A nanobody against a HicB-like antitoxin from Christensenella

We start with a nanobody of 114 residues, resting on a patch of strands, loops and helix in its target, a HicB-like antitoxin domain-containing protein from Christensenella.

The target sequence is: MCKYSYPAVFKKEHTLYIGHFPDLDCPIAFGHSFEDAYEMAEEELLLLLYDREAGHKSIPHPTPAGKIAEEQGNIVLVIMIDTQTVSGP

The starting binder is: DVQLQESGGGLVQAGGSLRLSCAASGSIDSFEVMGWWRQAPGKEREFVARILNNGRTKLADSVKGRFTISIDSAENTLALQMNRLKPEDTAVYYCFAYNDREYWGQGTQVTVSS

Here is the predicted structure of the unmutated complex.
């Protein structure tokens, strides 16, 4: 299966929006707006999972978004990607 | 406790080049992301470039092909090479880093004359 969904946790610091995936070793995502941070998170998730598929490495099961504790100001969203999109432009 | 200090700003003619540096008081390898933002008079601070701890970079569309971001581990510095400078690049440039919180430098002025 080439389609994946993982929860991501976003927060606003002073000037940056920061996002991360609790289940994965993705680099943190950040941006000057929520939309920028979200786009970066999609890119990092796609690249990480593509590399794990290509290397036949284990892929952790996603934590259900409802089990992730929301702290004040944080947003938990599910990000969906399809690793087949990496092979082209 | 982490301090960031920019250097390398100044006055340059359009078409010229500058190299900005950002020195960190701690190990630069400890940051998950470092980068550069800029603020022109009367405008909001805008993103310029960032580099992740895995070496991947992203640049704003307005500077792609002209600016390059890099880390010099031996010098423990973040650098921004700015080529083919335009008057629109005139701004105060800020180094930033993120680990568990945002760290910002004091800024360095870059002025590009026509």
């Amino acid at each position: 299966m080439c389609k994946y969904s993982y929860p991501a946790v976003f927060k606003k610091e002073h000037t940056l929006y920061i996002g991360h995936f609790p289940d994965l070793d993705c680099p943190i995502a950040f941006g000057h707006s929520f939309e920028d941070a979200y786009e970066m998170a999609e890119e990092e998730l796609l690249l990480l999972l593509y590399d794990r598929e290509a290397g036949h490495k284990s892929i952790p099961h996603p934590t259900p978004a409802g089990k992730i504790a929301e702290e004040q100001g944080n947003i938990v969203l599910v990000i969906m990607i399809d690793t087949q999109t990496v092979s082209g432009p | 406790d982490v301090q960031l200090q920019e250097s390398g700003g100044g006055l340059v003619q359009a078409g010229g080049s500058l190299r900005l540096s950002c020195a960190a008081s701690g190990s630069i390898d400890s940051f998950e992301v470092m980068g550069w933002w800029r603020q022109a008079p009367g405008k909001e601070r805008e993103f310029v470039a960032r580099i992740l701890n895995n070496g991947r970079t992203k640049l704003a569309d307005s500077v792609k092909g002209r600016f390059t971001i890099s880390i010099d581990s031996a010098e423990n510095t973040l650098a921004l090479q700015m080529n083919r400078l335009k008057p629109e690049d005139t701004a105060v440039y800020y180094c930033f880093a993120y680990n568990d919180r945002e760290y910002w430098g004091q800024g360095t002025q870059v002025t590009v004359s026509s």

Numbering runs sequentially along each chain and follows no antibody scheme. All the structures and binding effects here are predicted by computation, and none is measured.

The binder's Trp37, Phe96, Glu102 and Trp104 gather around target Leu16, while its Val33, Phe47, Arg50 and Phe96 meet target Phe30. From CDR2, Arg50 and Arg56 form salt bridges to target Glu44. Each candidate is built on the best design so far, which we call the parent.

The first candidate carries Y98K and E102A, both in CDR3, and its predicted binding is worse than the parent's. Tyr98 lies against target Ile18 and Ile28, an awkward place for a charge, and Glu102 hydrogen-bonds to target Thr15 and the Leu16 backbone, which alanine's side chain cannot do. The candidate has no reliable placement, so these reasons are inferences.

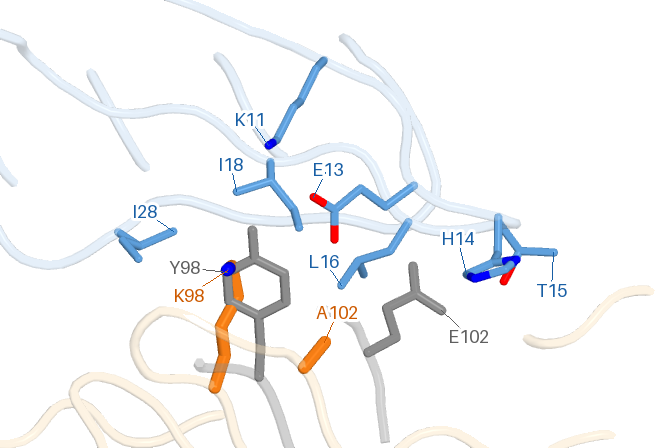
Y98K and E102A near target Thr15, Leu16, Ile18 and Ile28, with old side chains gray, new ones orange and target residues blue. Only one of the repeated predictions is pictured each time, with dashes for its possible hydrogen bonds; the text counts only contacts that most of the models share.

With E32D and F96W, the binder may well bind less avidly, as modelled. Glu32 in CDR1 only grazes target Ile28, whereas Phe96 meets both Leu16 and Phe30 of the target. The new contacts are uncertain, but tryptophan could be too bulky there.

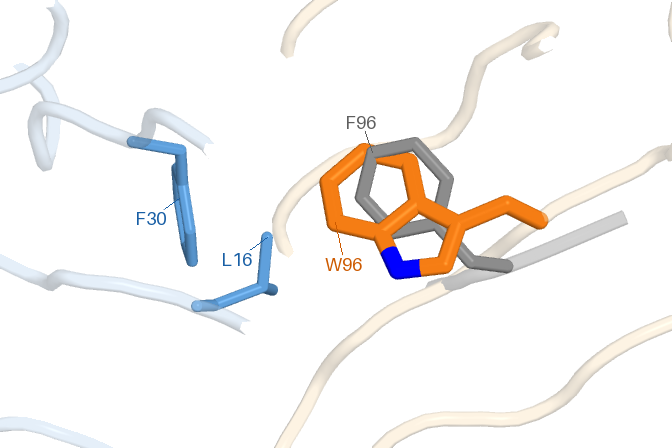
F96W beside target Leu16 and Phe30.

With R56F and Y98S in place, the binder is predicted to underperform the parent. Phenylalanine cannot keep Arg56's salt bridge to target Glu44, and serine offers the two target isoleucines little surface. Either loss might explain why no clear pose emerges.

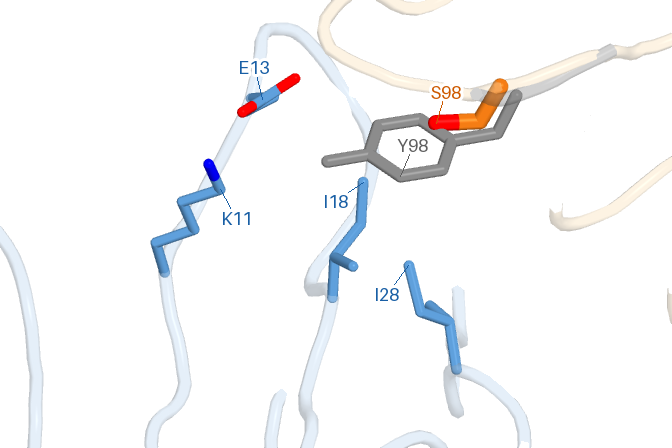
Y98S near target Glu13, Ile18 and Ile28.

Computed binding strength for the F96H and E102H candidate seems lower than for the parent. Its placement is unsettled, but both substitutions bear on target Leu16: one puts a more polar ring by its side chain, and the other takes the carboxylate away from its backbone.

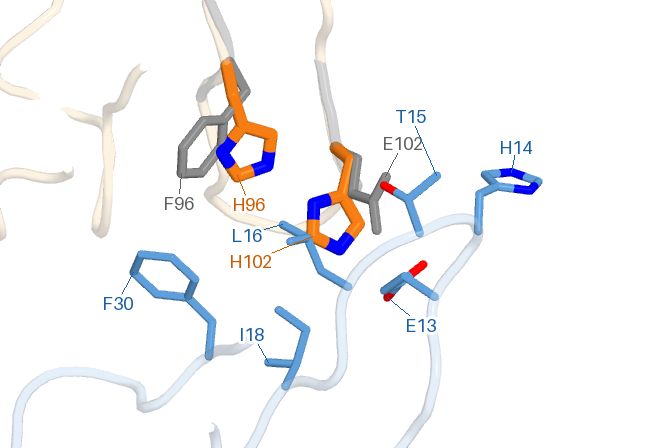
F96H and E102H laid onto the parent's pose, near target Thr15, Leu16 and Phe30.

The L52W and E102R candidate is predicted to bind worse. Leu52 in CDR2 rests on target Pro27, and tryptophan needs more room. Arginine at 102 reverses the charge and supplies hydrogen-bond donors in place of acceptors. With no dependable pose, we cannot say which matters more.

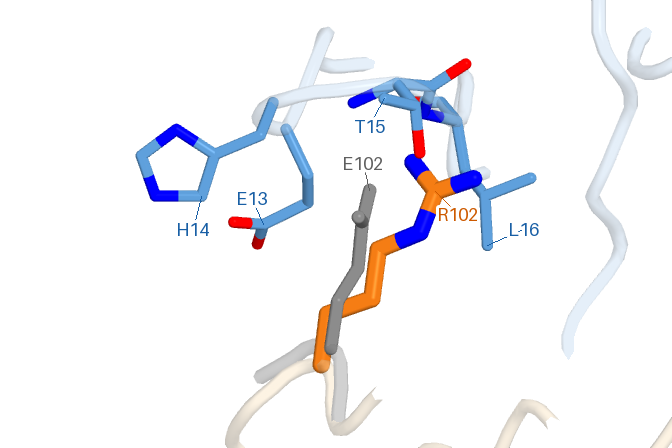
E102R overlaid on the parent's pose, beside target residues Glu13 to Leu16.

Next come R50K and F96Y, and the modelled hold on the target is about the same, neither tighter nor looser. Arg50 touches target Phe30 and Met40 and pairs with Glu44, while lysine merely brushes Met40. Tyr96 keeps target Leu16 but gives up Phe30. The contacts do not explain why these losses cost so little. The parent stays.

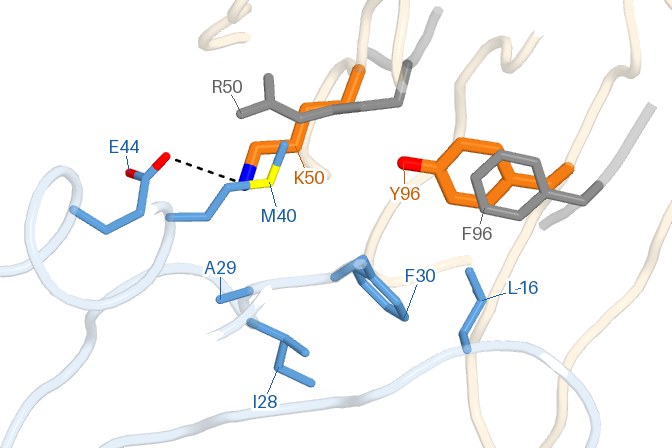
R50K and F96Y among target Leu16, Phe30, Met40 and Glu44.

After R50K and Y98P, predicted binding is worse than the parent's. Since Lys50 is tolerated alongside Tyr96, suspicion falls on proline, which removes the ring from target Ile18 and Ile28 and constrains the CDR3 backbone. There is no trustworthy pose to confirm this.

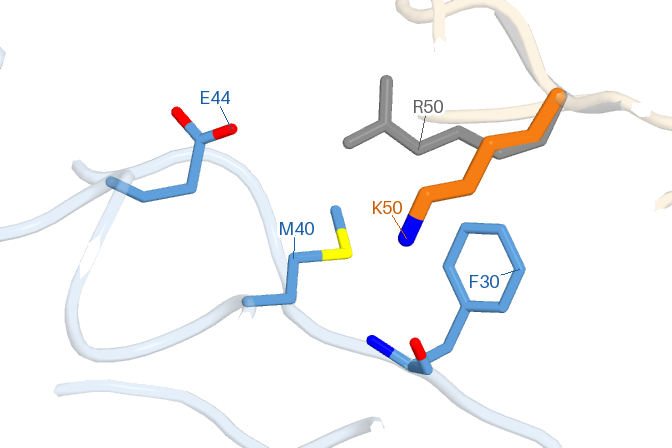
R50K set onto the parent's pose, near target Phe30, Met40 and Glu44.

With L52I and Y98F, the prediction is that the binder may well bind more avidly. Residue 52 moves from target Pro27 to Met40. Phe98 keeps target Ile18, leaves Ile28 and adds Glu13, Leu16 and Phe30. Perhaps shedding the hydroxyl lets the ring settle into this largely hydrophobic patch, though either substitution could be responsible.

The whole binder shifts, too. Its Glu32 reaches target Phe30, its Val33 reaches Leu16, and its Trp37 trades Leu16 for Thr15, while its Arg50 lets go of Met40 and Glu44. This candidate becomes the parent.

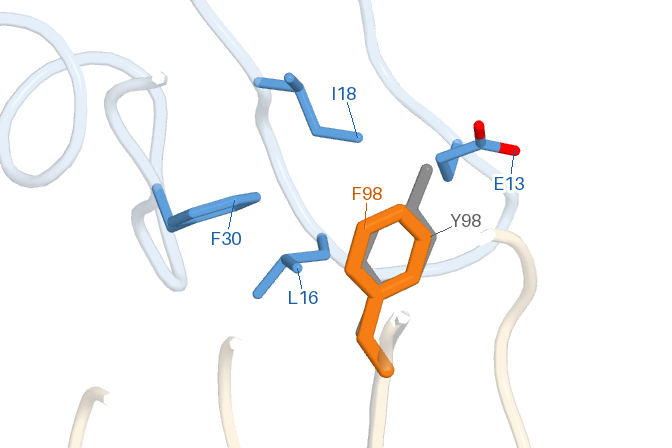
Y98F, with the old binder laid onto the new pose, among target Glu13, Leu16, Ile18 and Phe30.

With R56H and E102N in place, the binder is expected to underperform this parent by a wide margin. In the parent, Arg56 pairs with both Glu43 and Glu44 on the target helix, and Glu102 hydrogen-bonds to target Thr15 and the backbone of Thr15 and Leu16. The candidate cannot be placed reliably, plausibly because both replacements are largely uncharged and shorter.

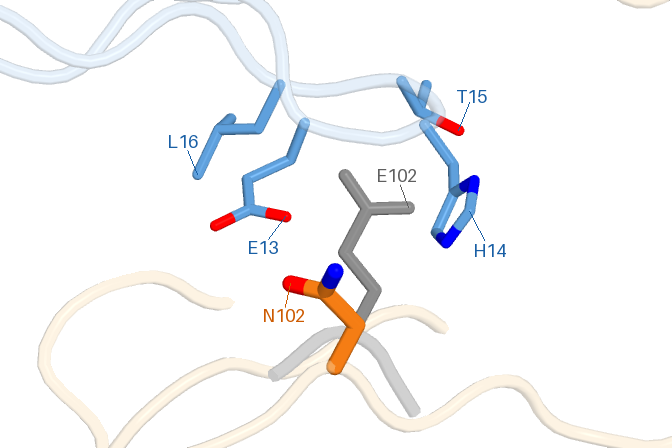
E102N superposed on the parent's pose, beside target His14, Thr15 and Leu16.

For K58H with E102S, computed binding strength seems far lower than for the parent. Lys58 in CDR2 forms salt bridges with target Asp36 and Glu39, which a mostly neutral histidine would struggle to keep. Serine probably falls short of the target loop, although the new contacts are unresolved.

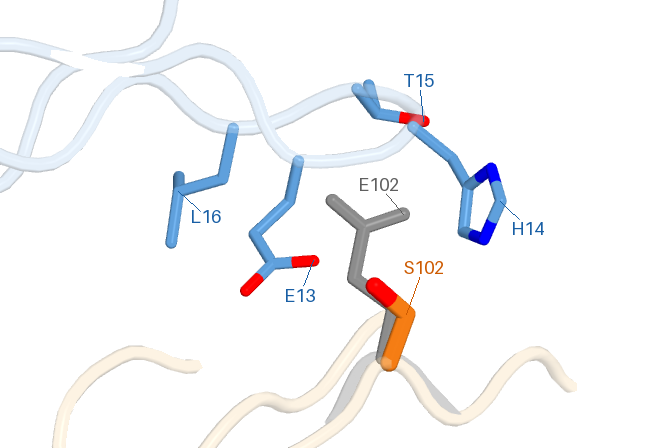
E102S laid onto the parent's pose, along target residues Glu13 to Leu16.

The F96L and E102R candidate is predicted to bind far worse. Leucine stays hydrophobic but removes the flat ring against target Leu16, and arginine cannot accept hydrogen bonds from the loop's backbone as glutamate can. We are reasoning from the parent, since this candidate finds no convincing position.

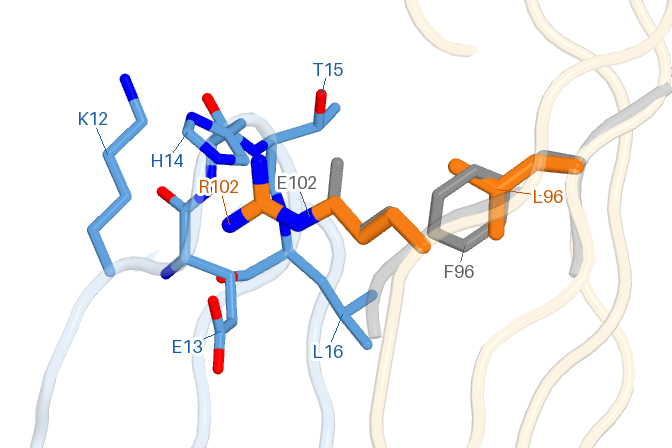
F96L and E102R on the parent's pose, near target Glu13, Thr15 and Leu16.

Now take F96G and F98Y: the modelled hold is far looser. Gly96 loses target Leu16 and keeps no lasting contact. Tyr98 returns to target Ile28 and leaves Leu16 and Phe30. As the pose shifts, the binder's Val33 also loses Leu16, its Glu32 loses Phe30, and its Lys58 no longer lies against Asp36. New contacts, such as binder Trp37 on target Phe30, apparently do not compensate.

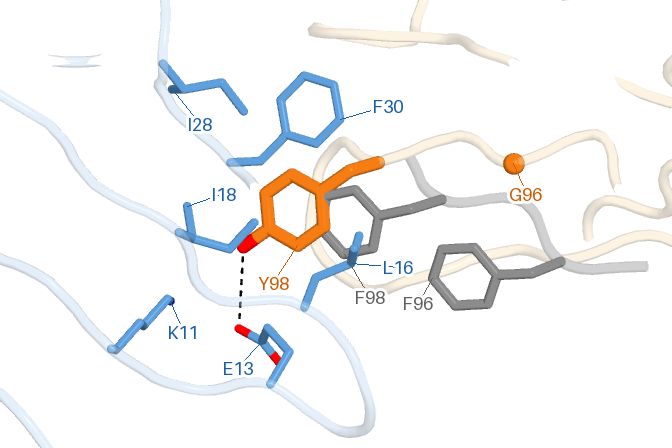
F96G and F98Y among target Leu16, Ile18, Ile28 and Phe30.

After E32N and N54R, predicted binding is better than the parent's. Asn32 touches target Phe30 just as glutamate does, and residue 54 in CDR2 goes from skimming target Glu44 to skimming Pro27, so the direct contacts explain little. Nearby, binder Ile52 gains target Phe30, and binder Arg56 gains Met40. Both substitutions also make the binder more positive, which may suit this acidic surface. We carry both into the new parent.

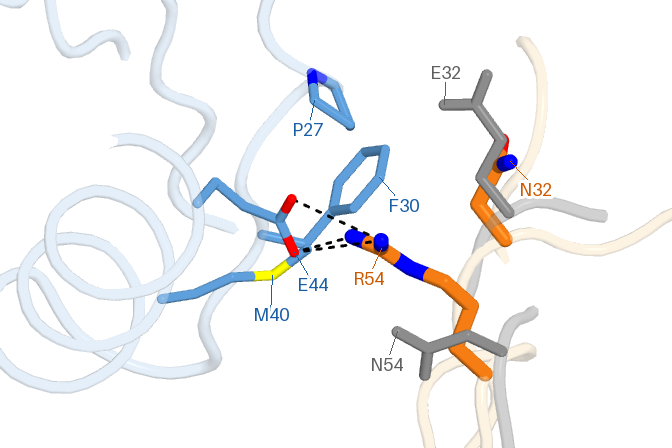
E32N and N54R with target Pro27, Phe30, Met40 and Glu44.

With R54N and K58H, the binder may well bind far less avidly, according to the prediction. Arg54 has little direct contact to lose, but Lys58 has its salt bridges to target Asp36 and Glu39. No firm pose results, and removing two positive charges near an acidic helix is a plausible cause.

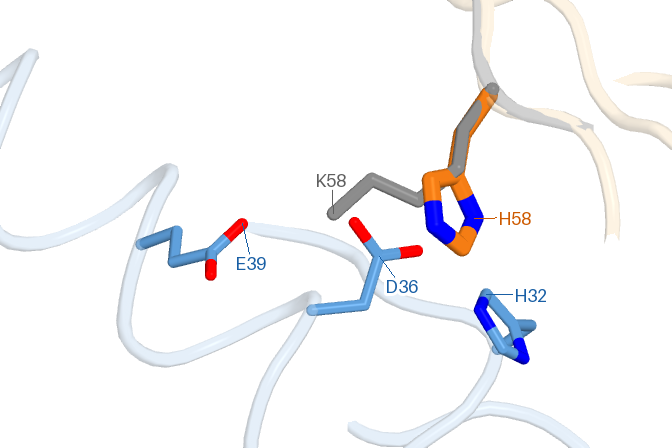
K58H overlaid on the parent's pose, near target His32, Asp36 and Glu39.

With N32A and F98L in place, the binder is computed to fall far behind the parent. Both original side chains touch target Phe30, and Phe98 also spans target Glu13, Leu16 and Ile18. The smaller replacements probably cover this patch poorly, though their positions are uncertain.

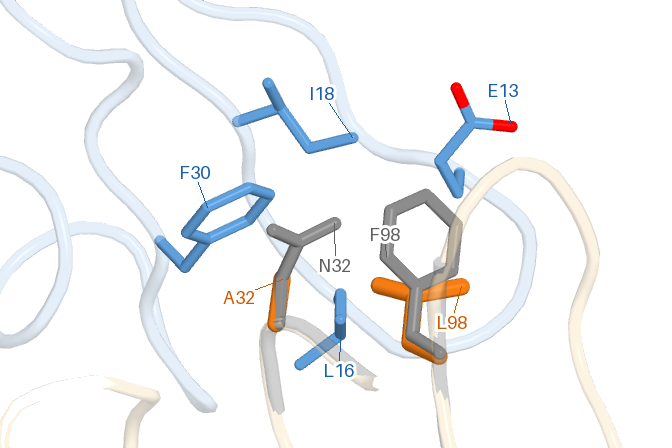
N32A and F98L set onto the parent's pose, among target Glu13, Leu16, Ile18 and Phe30.

For R54Y with E102D, predicted binding strength seems lower than for the parent. Tyr54 gives up a positive charge but gains a hydrogen bond to target Glu44. Asp102 keeps the hydrogen bonds to target Thr15 and loses the one to the Leu16 backbone. Aspartate has glutamate's charge and is one carbon shorter, which suggests that reach matters here.

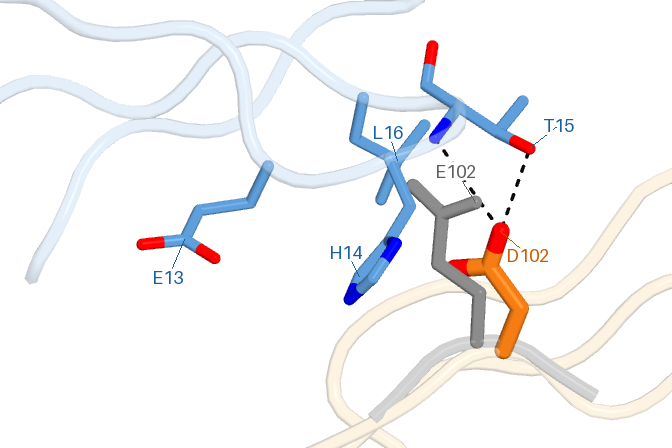
E102D beside target His14, Thr15 and Leu16.

The R54N and E102S candidate is expected to bind far worse. It has no well-defined pose, but the parent gives a clue: Arg54 hardly meets target Pro27, while Glu102 is hydrogen-bonded along the target loop. Serine is the likelier cause, though the lost positive charge may contribute.

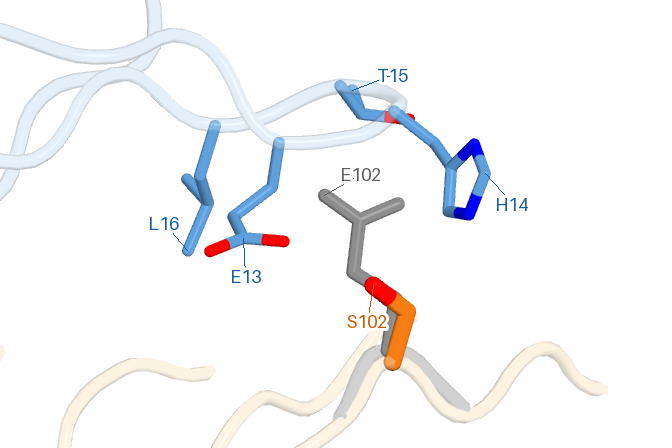
E102S superposed on the parent's pose, near target His14, Thr15 and Leu16.

The substitutions F96V and E102S leave the modelled hold far looser. Valine offers target Leu16 less surface than phenylalanine, and serine is unlikely to span the backbone of target Thr15 and Leu16. Both would weaken the grip on the same loop, although the new arrangement is unclear.

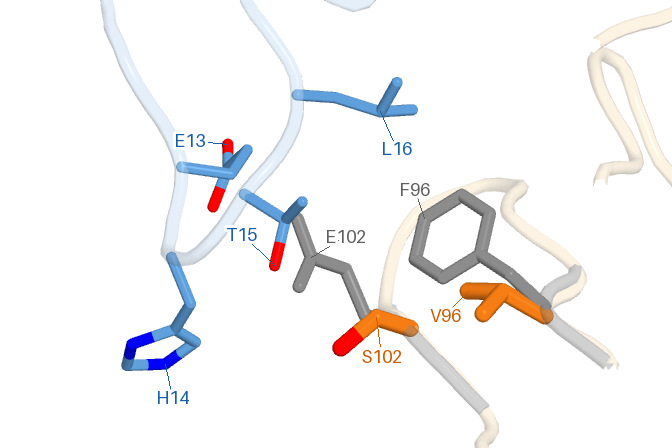
F96V and E102S laid onto the parent's pose, beside target residues Glu13 to Leu16.

The best design overall therefore carries E32N, L52I, N54R and Y98F. It is predicted to bind far better than the start, with moderate confidence in the modelled interface.

Its sequence is: DVQLQESGGGLVQAGGSLRLSCAASGSIDSFNVMGWWRQAPGKEREFVARIINRGRTKLADSVKGRFTISIDSAENTLALQMNRLKPEDTAVYYCFAFNDREYWGQGTQVTVSS

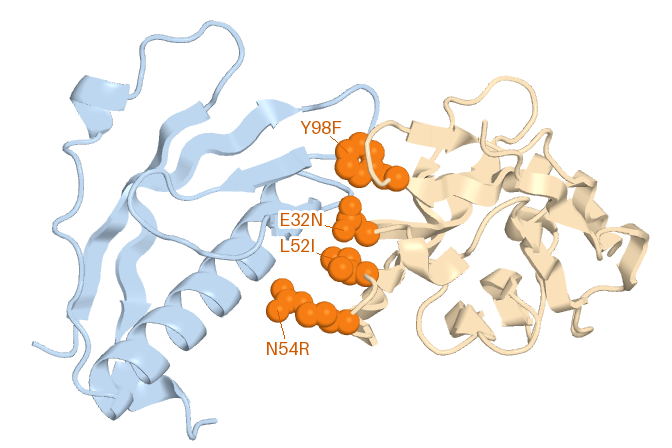
The final complex, with the target pale blue, the binder pale orange and the side chains changed from the start as orange spheres.

So what does this target want? The predictions favor hydrophobic cover for its Leu16, Ile18, Phe30 and Met40, supplied by the binder's Phe98, Val33, Ile52 and a six-membered aromatic ring at 96. They favor glutamate at binder position 102, long enough to hydrogen-bond along the target loop at Thr15 and Leu16, with framework Trp37 and Trp104 alongside. Facing the acidic helix, they favor positive side chains: binder Arg56 for target Glu43 and Glu44, and binder Lys58 for Asp36 and Glu39. Binder Arg50 also pairs with Asp36, and Asn32 with Arg54 is a favorable addition.

The predictions argue against shortening, neutralizing or reversing the charge of the binder's Glu102, against giving up its rings at 96 and 98, and against removing positive charge at 56 or 58. Because every candidate changes two residues at once, each of these preferences remains an inference from the pairs.